# Fitting a nanobody to a carrier domain

The target is a carrier domain-containing protein from Vibrionaceae.

Target sequence: MFSVIVEIISKIKNDPSLIKIATPESHLIEDLNLDSLDIIDFLLELEVAFDLKFDFDKIDFSMMESIHALQAFIEQEKERSATA

Starting nanobody, numbered sequentially rather than by an antibody scheme: EVQLLESGGGLVQPGGSLRLSCAASGRTAGLYNMGWFRQAPGKGREFVATINRNGDSTYYGDSVKGRFTISRDNSKNTAYLQMNSLRAEDTAVYYCAAILFFFGPFGDEEYIDYWGQGTQVTVSS

Folding the sequences together gives this model.
Amino acid sequence: MFSVIVEIISKIKNDPSLIKIATPESHLIEDLNLDSLDIIDFLLELEVAFDLKFDFDKIDFSMMESIHALQAFIEQEKERSATA
Amino acid sequence: EVQLLESGGGLVQPGGSLRLSCAASGRTAGLYNMGWFRQAPGKGREFVATINRNGDSTYYGDSVKGRFTISRDNSKNTAYLQMNSLRAEDTAVYYCAAILFFFGPFGDEEYIDYWGQGTQVTVSS
Repeated sequence: MFSVIVEIISKIKNDPSLIKIATPESHLIEDLNLDSLDIIDFLLELEVAFDLKFDFDKIDFSMMESIHALQAFIEQEKERSATA
Repeated sequence: EVQLLESGGGLVQPGGSLRLSCAASGRTAGLYNMGWFRQAPGKGREFVATINRNGDSTYYGDSVKGRFTISRDNSKNTAYLQMNSLRAEDTAVYYCAAILFFFGPFGDEEYIDYWGQGTQVTVSS
């Protein structure tokens, strides 16, 4: 999961060095420099990559605080999708 | 992609009231904080008001504080600007704005992600 997330970020930023720089503790905005449009593109790419459909009215941006928090968010969304 | 549609502008006498609406459409519209800016003829755009995504935090420009009230209905993704005690200096095109994150001072246009087309408000006797 970590490697897929970092590959998506690297593609959005057009910066392959992010594959080597990113860690589970990296903050998507402060450390990886995603801007507002990057964040929206990233969320939409996550839906495609993990076959999910987010409820954008309820998204809590605390999941951007680290890649680890983002992985936990994705696992929660997979469980929600499986029980729906 | 978010689209913003303002309505409610028009001609009103000094001391009168108007209510502006801004309907946000698009699948990701629920992510955004919303605000209002205005531009009088020959001037730059001026910050009027913002409301956060949840609707529980509001901020106002000094020139409108106490006269204008921003609110939102999240079931419709719509922001409202209630304008009371209108004055000639309130005459402007009013623009709705969508903001994902507040990274700077309120009124910093650099952080506005989407703009509406604007609605004219004219205060004249």

All structures and binding outcomes here are computed, not measured.

## The CDR1 and CDR3 loops

Gly30→Leu, Leu31→Ile and Phe101→Tyr in the starting nanobody, the first parent: keep or toss?

Prediction: Toss; binding worsens greatly. In the parent, Leu31 rests against target Phe56, Ile59 and Phe61, Phe101 meets target Ile29 and Phe61, and Gly30 grazes target Phe56 and Asp57. The new design has no reliable pose. Extra bulk, shifted branching or a hydroxyl could each disturb this largely nonpolar fit.

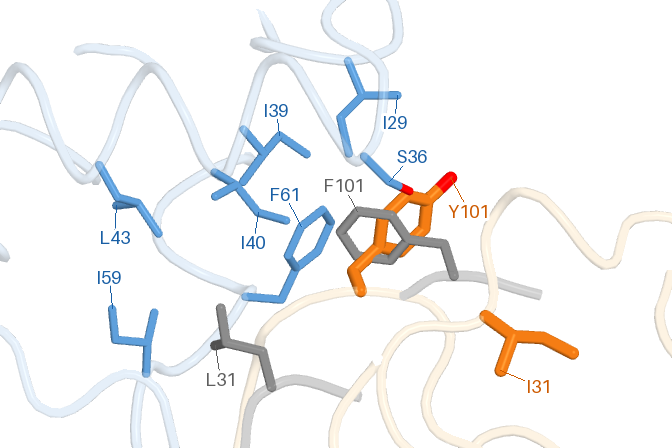
Phe101→Tyr and Leu31→Ile near target Ile29, Ile59 and Phe61, with old side chains gray, new ones orange and target residues blue. Only one of the repeated predictions is pictured each time, with dashes for its possible hydrogen bonds; the text goes by what most predictions agree on, which may be fewer bonds.

How would Thr28→Asn, Leu31→Ile and Leu100→Asp change the interaction with the target?

Prediction: They would weaken it severely. No dependable complex emerges. The parent's Thr28 touches target Phe56, and its Leu100 lies against target Ser36, Ile39, Ile40 and Phe61. Burying aspartate's charge there is probably costly, though the CDR1 replacements may share the blame.

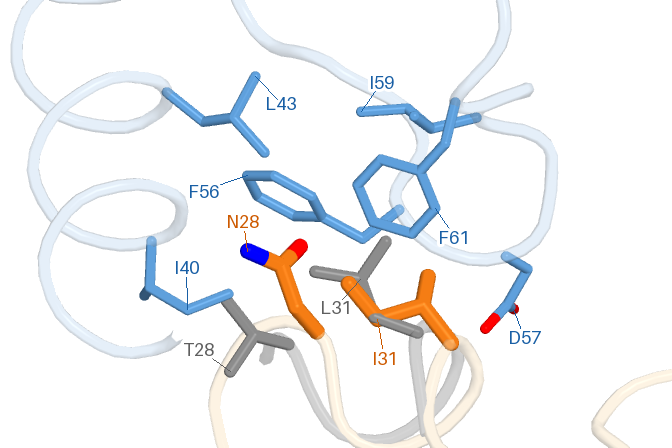
Leu31→Ile and Thr28→Asn, overlaid on the parent's pose, near target Phe56, Ile59 and Phe61.

After Tyr32→Phe, Phe101→Pro, Phe102→Leu and Ile112→Val, does the nanobody bind more or less avidly?

Prediction: More avidly, it seems, and this design becomes the parent. Phe32 settles against target Ile40, which tyrosine only brushes. Pro101 keeps target Phe61 but gives up Ile29, while Leu102 reaches both, where Phe102 has no lasting contact. Proline may shape the loop to present its neighbor. Binder Val112 stays clear of the target. Elsewhere, Leu31 gains target Leu43, Phe103 gains target Asp35 and Ser36, and Leu100 loses target Ile40.

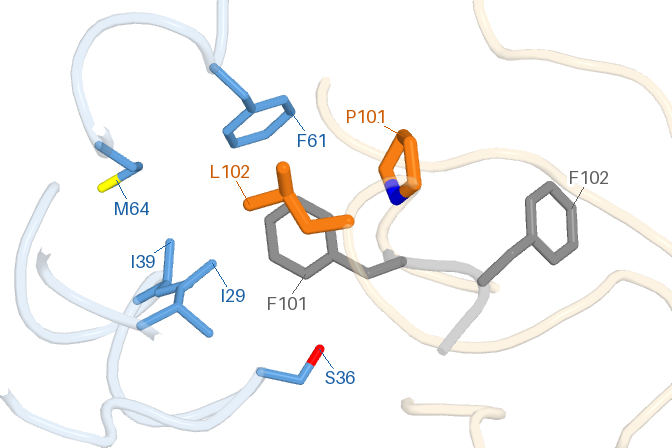
Phe101→Pro and Phe102→Leu near target Ile29, Ile39 and Phe61.

Does a design with Thr28→Ile, Ala29→Phe and Phe103→Lys lose or gain affinity relative to the parent?

Prediction: It loses a great deal. The parent's Phe103 covers target Ile29, Asp35, Ser36 and Ile39, and a flexible, charged lysine is probably a poor substitute for that ring. The design cannot be placed reliably, leaving the role of the CDR1 replacements open.

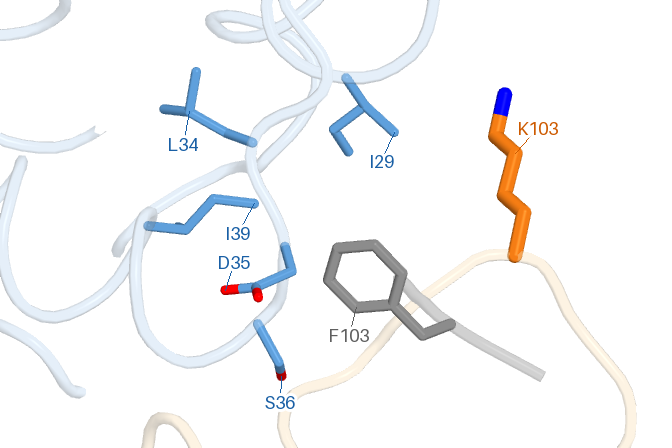
Phe103→Lys, overlaid on the parent's pose, near target Ile29, Asp35, Ser36 and Ile39.

Thr28→Ile, Gly107→Ile and Glu110→Asp: keep or toss, binding-wise?

Prediction: Either; binding is about the same, and the parent stays. Thr28 touches target Ile40, Leu44 and Phe56, whereas Ile28 keeps only Phe56. Binder positions 107 and 110 make no lasting contact before or after, and Leu102 picks up target Met64. Threonine's hydroxyl appears dispensable.

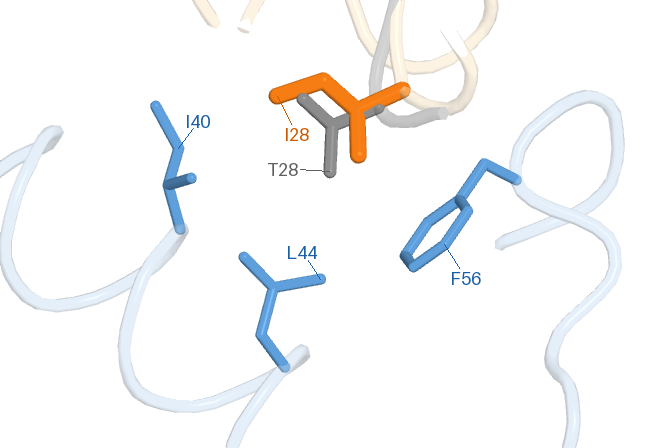
Thr28→Ile near target Ile40, Leu44 and Phe56.

How would Thr28→Ile, Ala29→Phe and Met34→Ile, all in CDR1, change the interaction?

Prediction: They would strengthen it, making this design the parent. Ile28 again touches only target Phe56, and binder positions 29 and 34 remain out of steady contact. In CDR3, Tyr114 gains target Leu37, but the replaced residues' own contacts do not explain the improvement. Since Ile28 and Phe29 are tolerated here, Lys103 looks the likelier cause of the earlier loss.

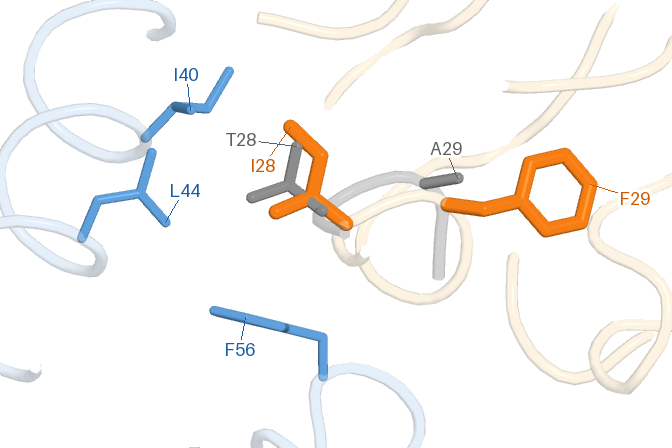
Thr28→Ile and Ala29→Phe with target Ile40, Leu44 and Phe56.

## Around the target helix at Ser36 to Ile40

After Phe32→Ile, Phe103→Asn and Tyr114→Arg, does the nanobody bind more or less avidly?

Prediction: Far less avidly, it seems, with no convincing bound arrangement. All three replacements remove rings from this helix: Phe32 from target Ile40, Phe103 from target Ser36 and Ile39, and Tyr114 from target Leu37 and Ile40. Smaller or more polar side chains probably cover it poorly.

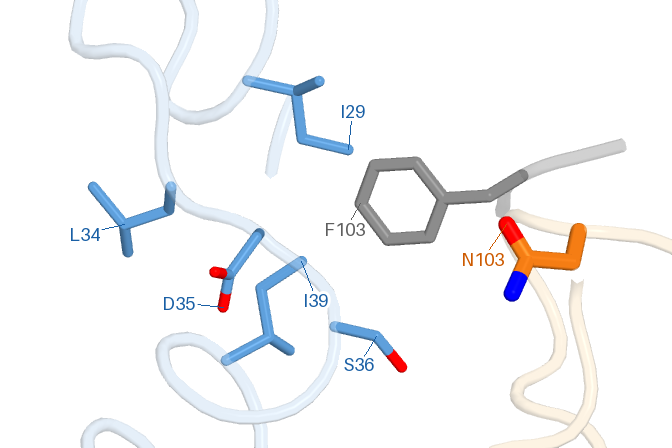
Phe103→Asn, overlaid on the parent's pose, near target Ile29, Ser36 and Ile39.

Is affinity lost or gained with Gly30→Arg, Leu100→Asp and Phe103→Gly?

Prediction: Much is lost, and the pose becomes uncertain. Gly103 has no side chain to replace the ring, and Asp100 brings charge where leucine meets target Ser36, Ile39 and Phe61. Arg30 might in principle pair with target Asp57, but any such benefit appears outweighed.

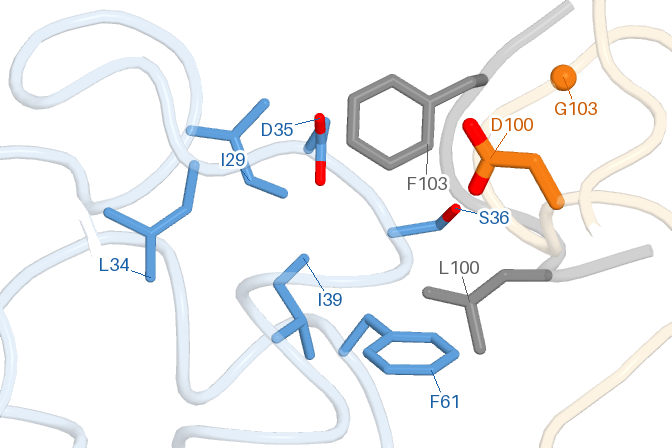
Phe103→Gly and Leu100→Asp near target Ile29, Ser36, Ile39 and Phe61.

## The polar contacts around target Phe56

Arg27→Met, Gly30→Val and Leu31→Ile: keep or toss?

Prediction: Toss; binding worsens sharply. The parent's Arg27 forms a salt bridge with target Glu47 and a hydrogen bond to the backbone of target Phe54. Methionine would ease any repulsion from nearby target Lys53 but cannot reproduce those bonds. With no trustworthy pose and two other CDR1 replacements, the cause remains unassigned.

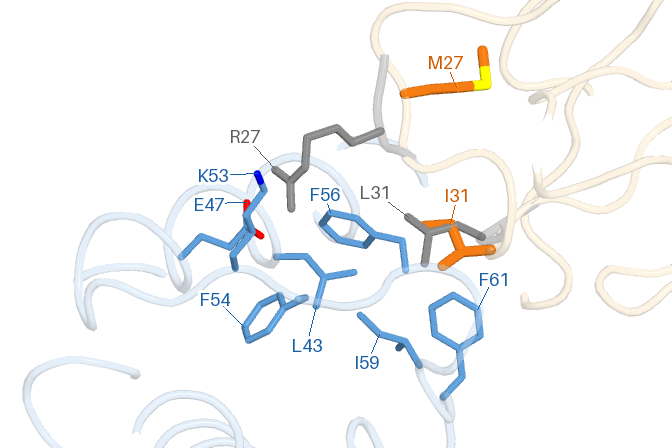
Leu31→Ile and Arg27→Met, overlaid on the parent's pose, near target Glu47, Phe54 and Phe56.

How would Arg27→Tyr, Arg53→Met, Phe103→Tyr and Tyr114→Trp change the interaction?

Prediction: They would weaken it greatly, leaving no credible pose. In the parent, Arg53 of CDR2 donates hydrogen bonds to the backbone of target Phe56, Asp57 and Ile59, which methionine's side chain cannot do. Losing both arginines plausibly removes the bonds that orient the nanobody, though the altered CDR3 rings may also fit badly.

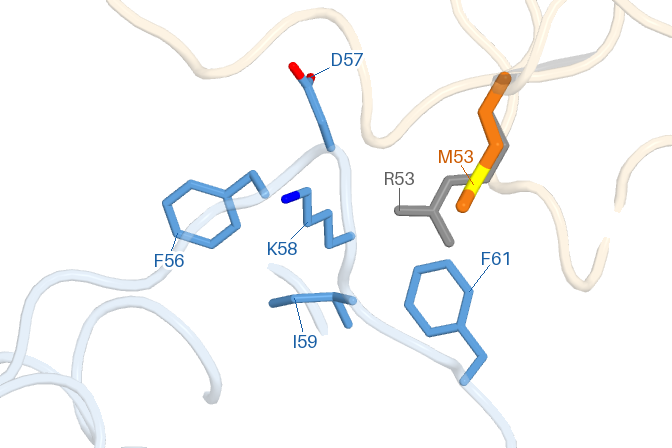
Arg53→Met, overlaid on the parent's pose, near target Phe56, Asp57 and Ile59.

## Along CDR3

After Ile28→Thr, Ile34→Pro and Pro101→Phe, does the nanobody bind more or less avidly?

Prediction: Less avidly, it seems. Thr28 adds target Ile40, and Phe101 reaches target Ile29 and Ile39 as well as Phe61. However, Leu102 loses target Ile29 and Phe61, and Phe103 loses target Ile29, so the large ring may displace its neighbors. Binder Pro34 has no steady contact but could strain the fold.

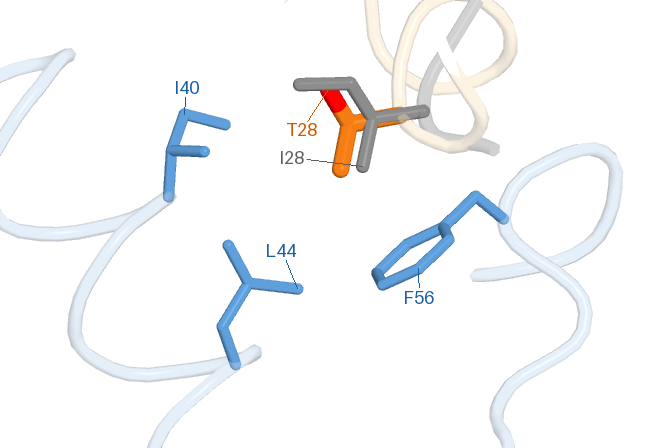
Ile28→Thr near target Ile40, Leu44 and Phe56.

Does a design with Leu102→Asp, Phe103→Leu and Asp113→Tyr lose or gain affinity?

Prediction: It loses affinity. Asp102 abandons target Ile29, Ile39 and Phe61, and Leu103 retains only target Ser36 and Ile39. Tyr113 trades a hydrogen bond to target Ser36 for contact with target Leu37 and Ile40, both of which Tyr114 loses. Arg53 also drops its backbone bond to target Asp57. The added ring seems merely to take over its neighbor's job while coverage elsewhere shrinks.

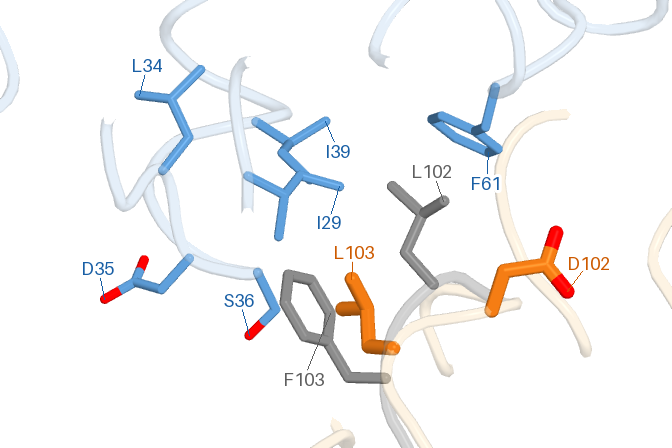
Phe103→Leu and Leu102→Asp near target Ile29, Ile39 and Phe61.

Ile99→Ala, Phe106→Ile and Glu110→Asp: keep or toss?

Prediction: Keep; binding improves, and this design becomes the parent. None of these CDR3 positions steadily touches the target before or after, and Leu100 loses target Phe61. The contacts do not explain the gain, although an effect on loop shape is possible.

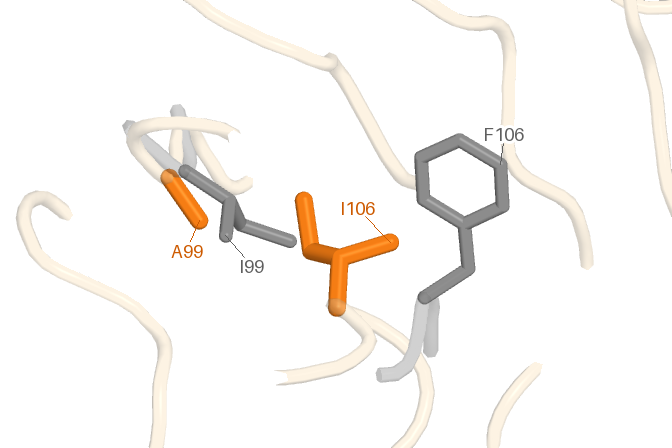
Ile99→Ala and Phe106→Ile, with no target residue near enough to draw.

How would Leu31→Ile, Leu100→Tyr and Tyr114→Gly change the interaction?

Prediction: They would weaken it drastically, and no clear binding mode remains. Tyrosine may be too large where Leu100 meets target Ser36, Ile39 and Ile40, while Gly114 removes the ring from target Leu37 and Ile40. Ile31 again accompanies a large loss, though never on its own.

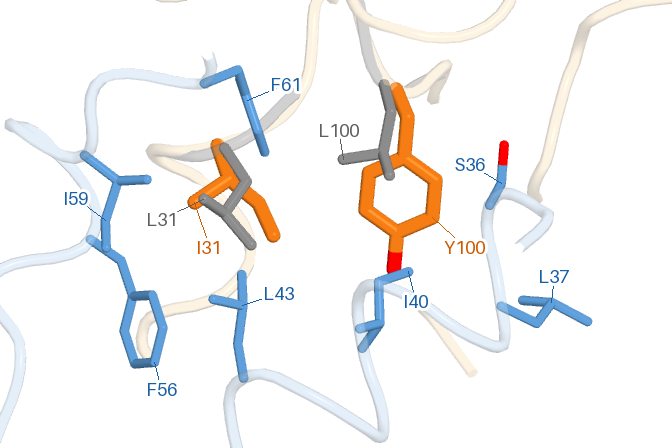
Leu31→Ile and Leu100→Tyr, overlaid on the parent's pose, near target Ser36, Ile40 and Phe56.

## CDR1 beside target Phe56 and Asp57

After Ile28→Thr, Gly30→Ser and Phe103→Lys, does the nanobody bind more or less avidly?

Prediction: Less avidly, it seems. Thr28 keeps target Phe56, and Ser30 adds hydrogen bonds to the side chain and backbone of target Asp57. But Lys103 only skims target Ser36, Leu31 loses target Leu43, Tyr114 loses target Ile40, and Arg53 loses its bond to target Asp57. The new hydrogen bonds apparently cannot repay these losses.

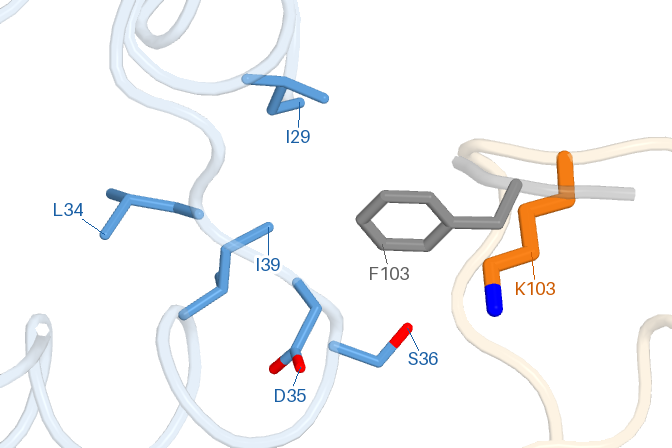
Phe103→Lys near target Ile29, Asp35, Ser36 and Ile39.

Is affinity lost or gained with Ile28→Thr, Gly30→Ser, Ala99→Gly and Leu102→Phe?

Prediction: It falls steeply. Thr28 still touches target Phe56, and Ser30 bonds to target Asp57 and the Phe56 backbone. Binder Leu31, Arg53 and Tyr114 lose the same contacts as in the previous design, hinting that serine competes with Arg53. Phe102 holds target Ile29 but not Phe61, and Gly99, itself out of contact, may loosen CDR3.

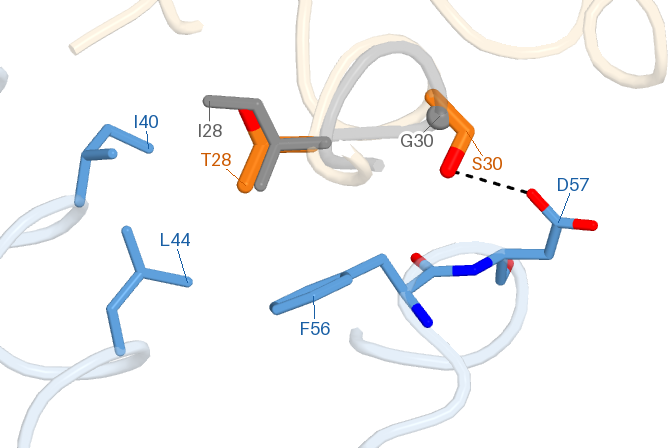
Ile28→Thr and Gly30→Ser near target Phe56 and Asp57.

Arg27→Asn, Leu31→Val, Phe32→Val and Leu100→Gln: keep or toss?

Prediction: Toss; binding is far worse, with no settled pose. Asn27 lacks the charge to pair with target Glu47. The valines probably fall short of target Leu43, Phe56, Ile59 and Phe61 at position 31 and target Ile40 at position 32, while Gln100 brings a polar amide to a mostly nonpolar patch.

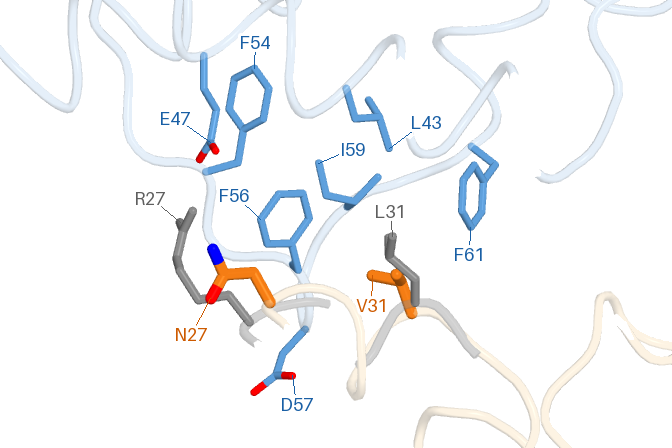
Arg27→Asn and Leu31→Val, overlaid on the parent's pose, near target Glu47, Phe56 and Phe61.

## The whole interface

The best design carries Thr28→Ile, Ala29→Phe, Tyr32→Phe, Met34→Ile, Ile99→Ala, Phe101→Pro, Phe102→Leu, Phe106→Ile, Glu110→Asp and Ile112→Val. It is predicted to bind far better than the start, with moderate confidence in the modelled interface.

Its sequence: EVQLLESGGGLVQPGGSLRLSCAASGRIFGLFNIGWFRQAPGKGREFVATINRNGDSTYYGDSVKGRFTISRDNSKNTAYLQMNSLRAEDTAVYYCAAALPLFGPIGDEDYVDYWGQGTQVTVSS

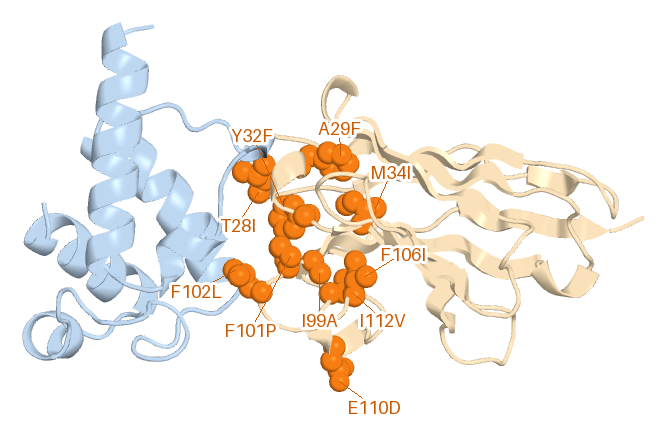
The final complex, with the target pale blue, the nanobody pale orange and side chains that differ from the start as orange spheres.

The predictions favor a closely fitted nonpolar surface. Leu31 fills the patch at target Leu43, Phe56, Ile59 and Phe61, with Ile28 also on Phe56. Leu100 and the rings of Phe32, Phe103 and Tyr114 cover the target helix from Ser36 to Ile40. Compact Pro101 touches target Phe61 and seems to leave Leu102 room to reach target Ile29 and Phe61.

They also favor retaining the polar links: Arg27 to target Glu47 and the Phe54 backbone, Arg53 to the target backbone at Phe56, Asp57 and Ile59, and Asp113 to target Ser36.

They disfavor removing those arginines, reshaping Leu31, replacing Gly30 or Phe103, and putting polar or bulkier side chains at binder positions 100 and 102. Because the replacements always come in groups, each of these preferences is an inference.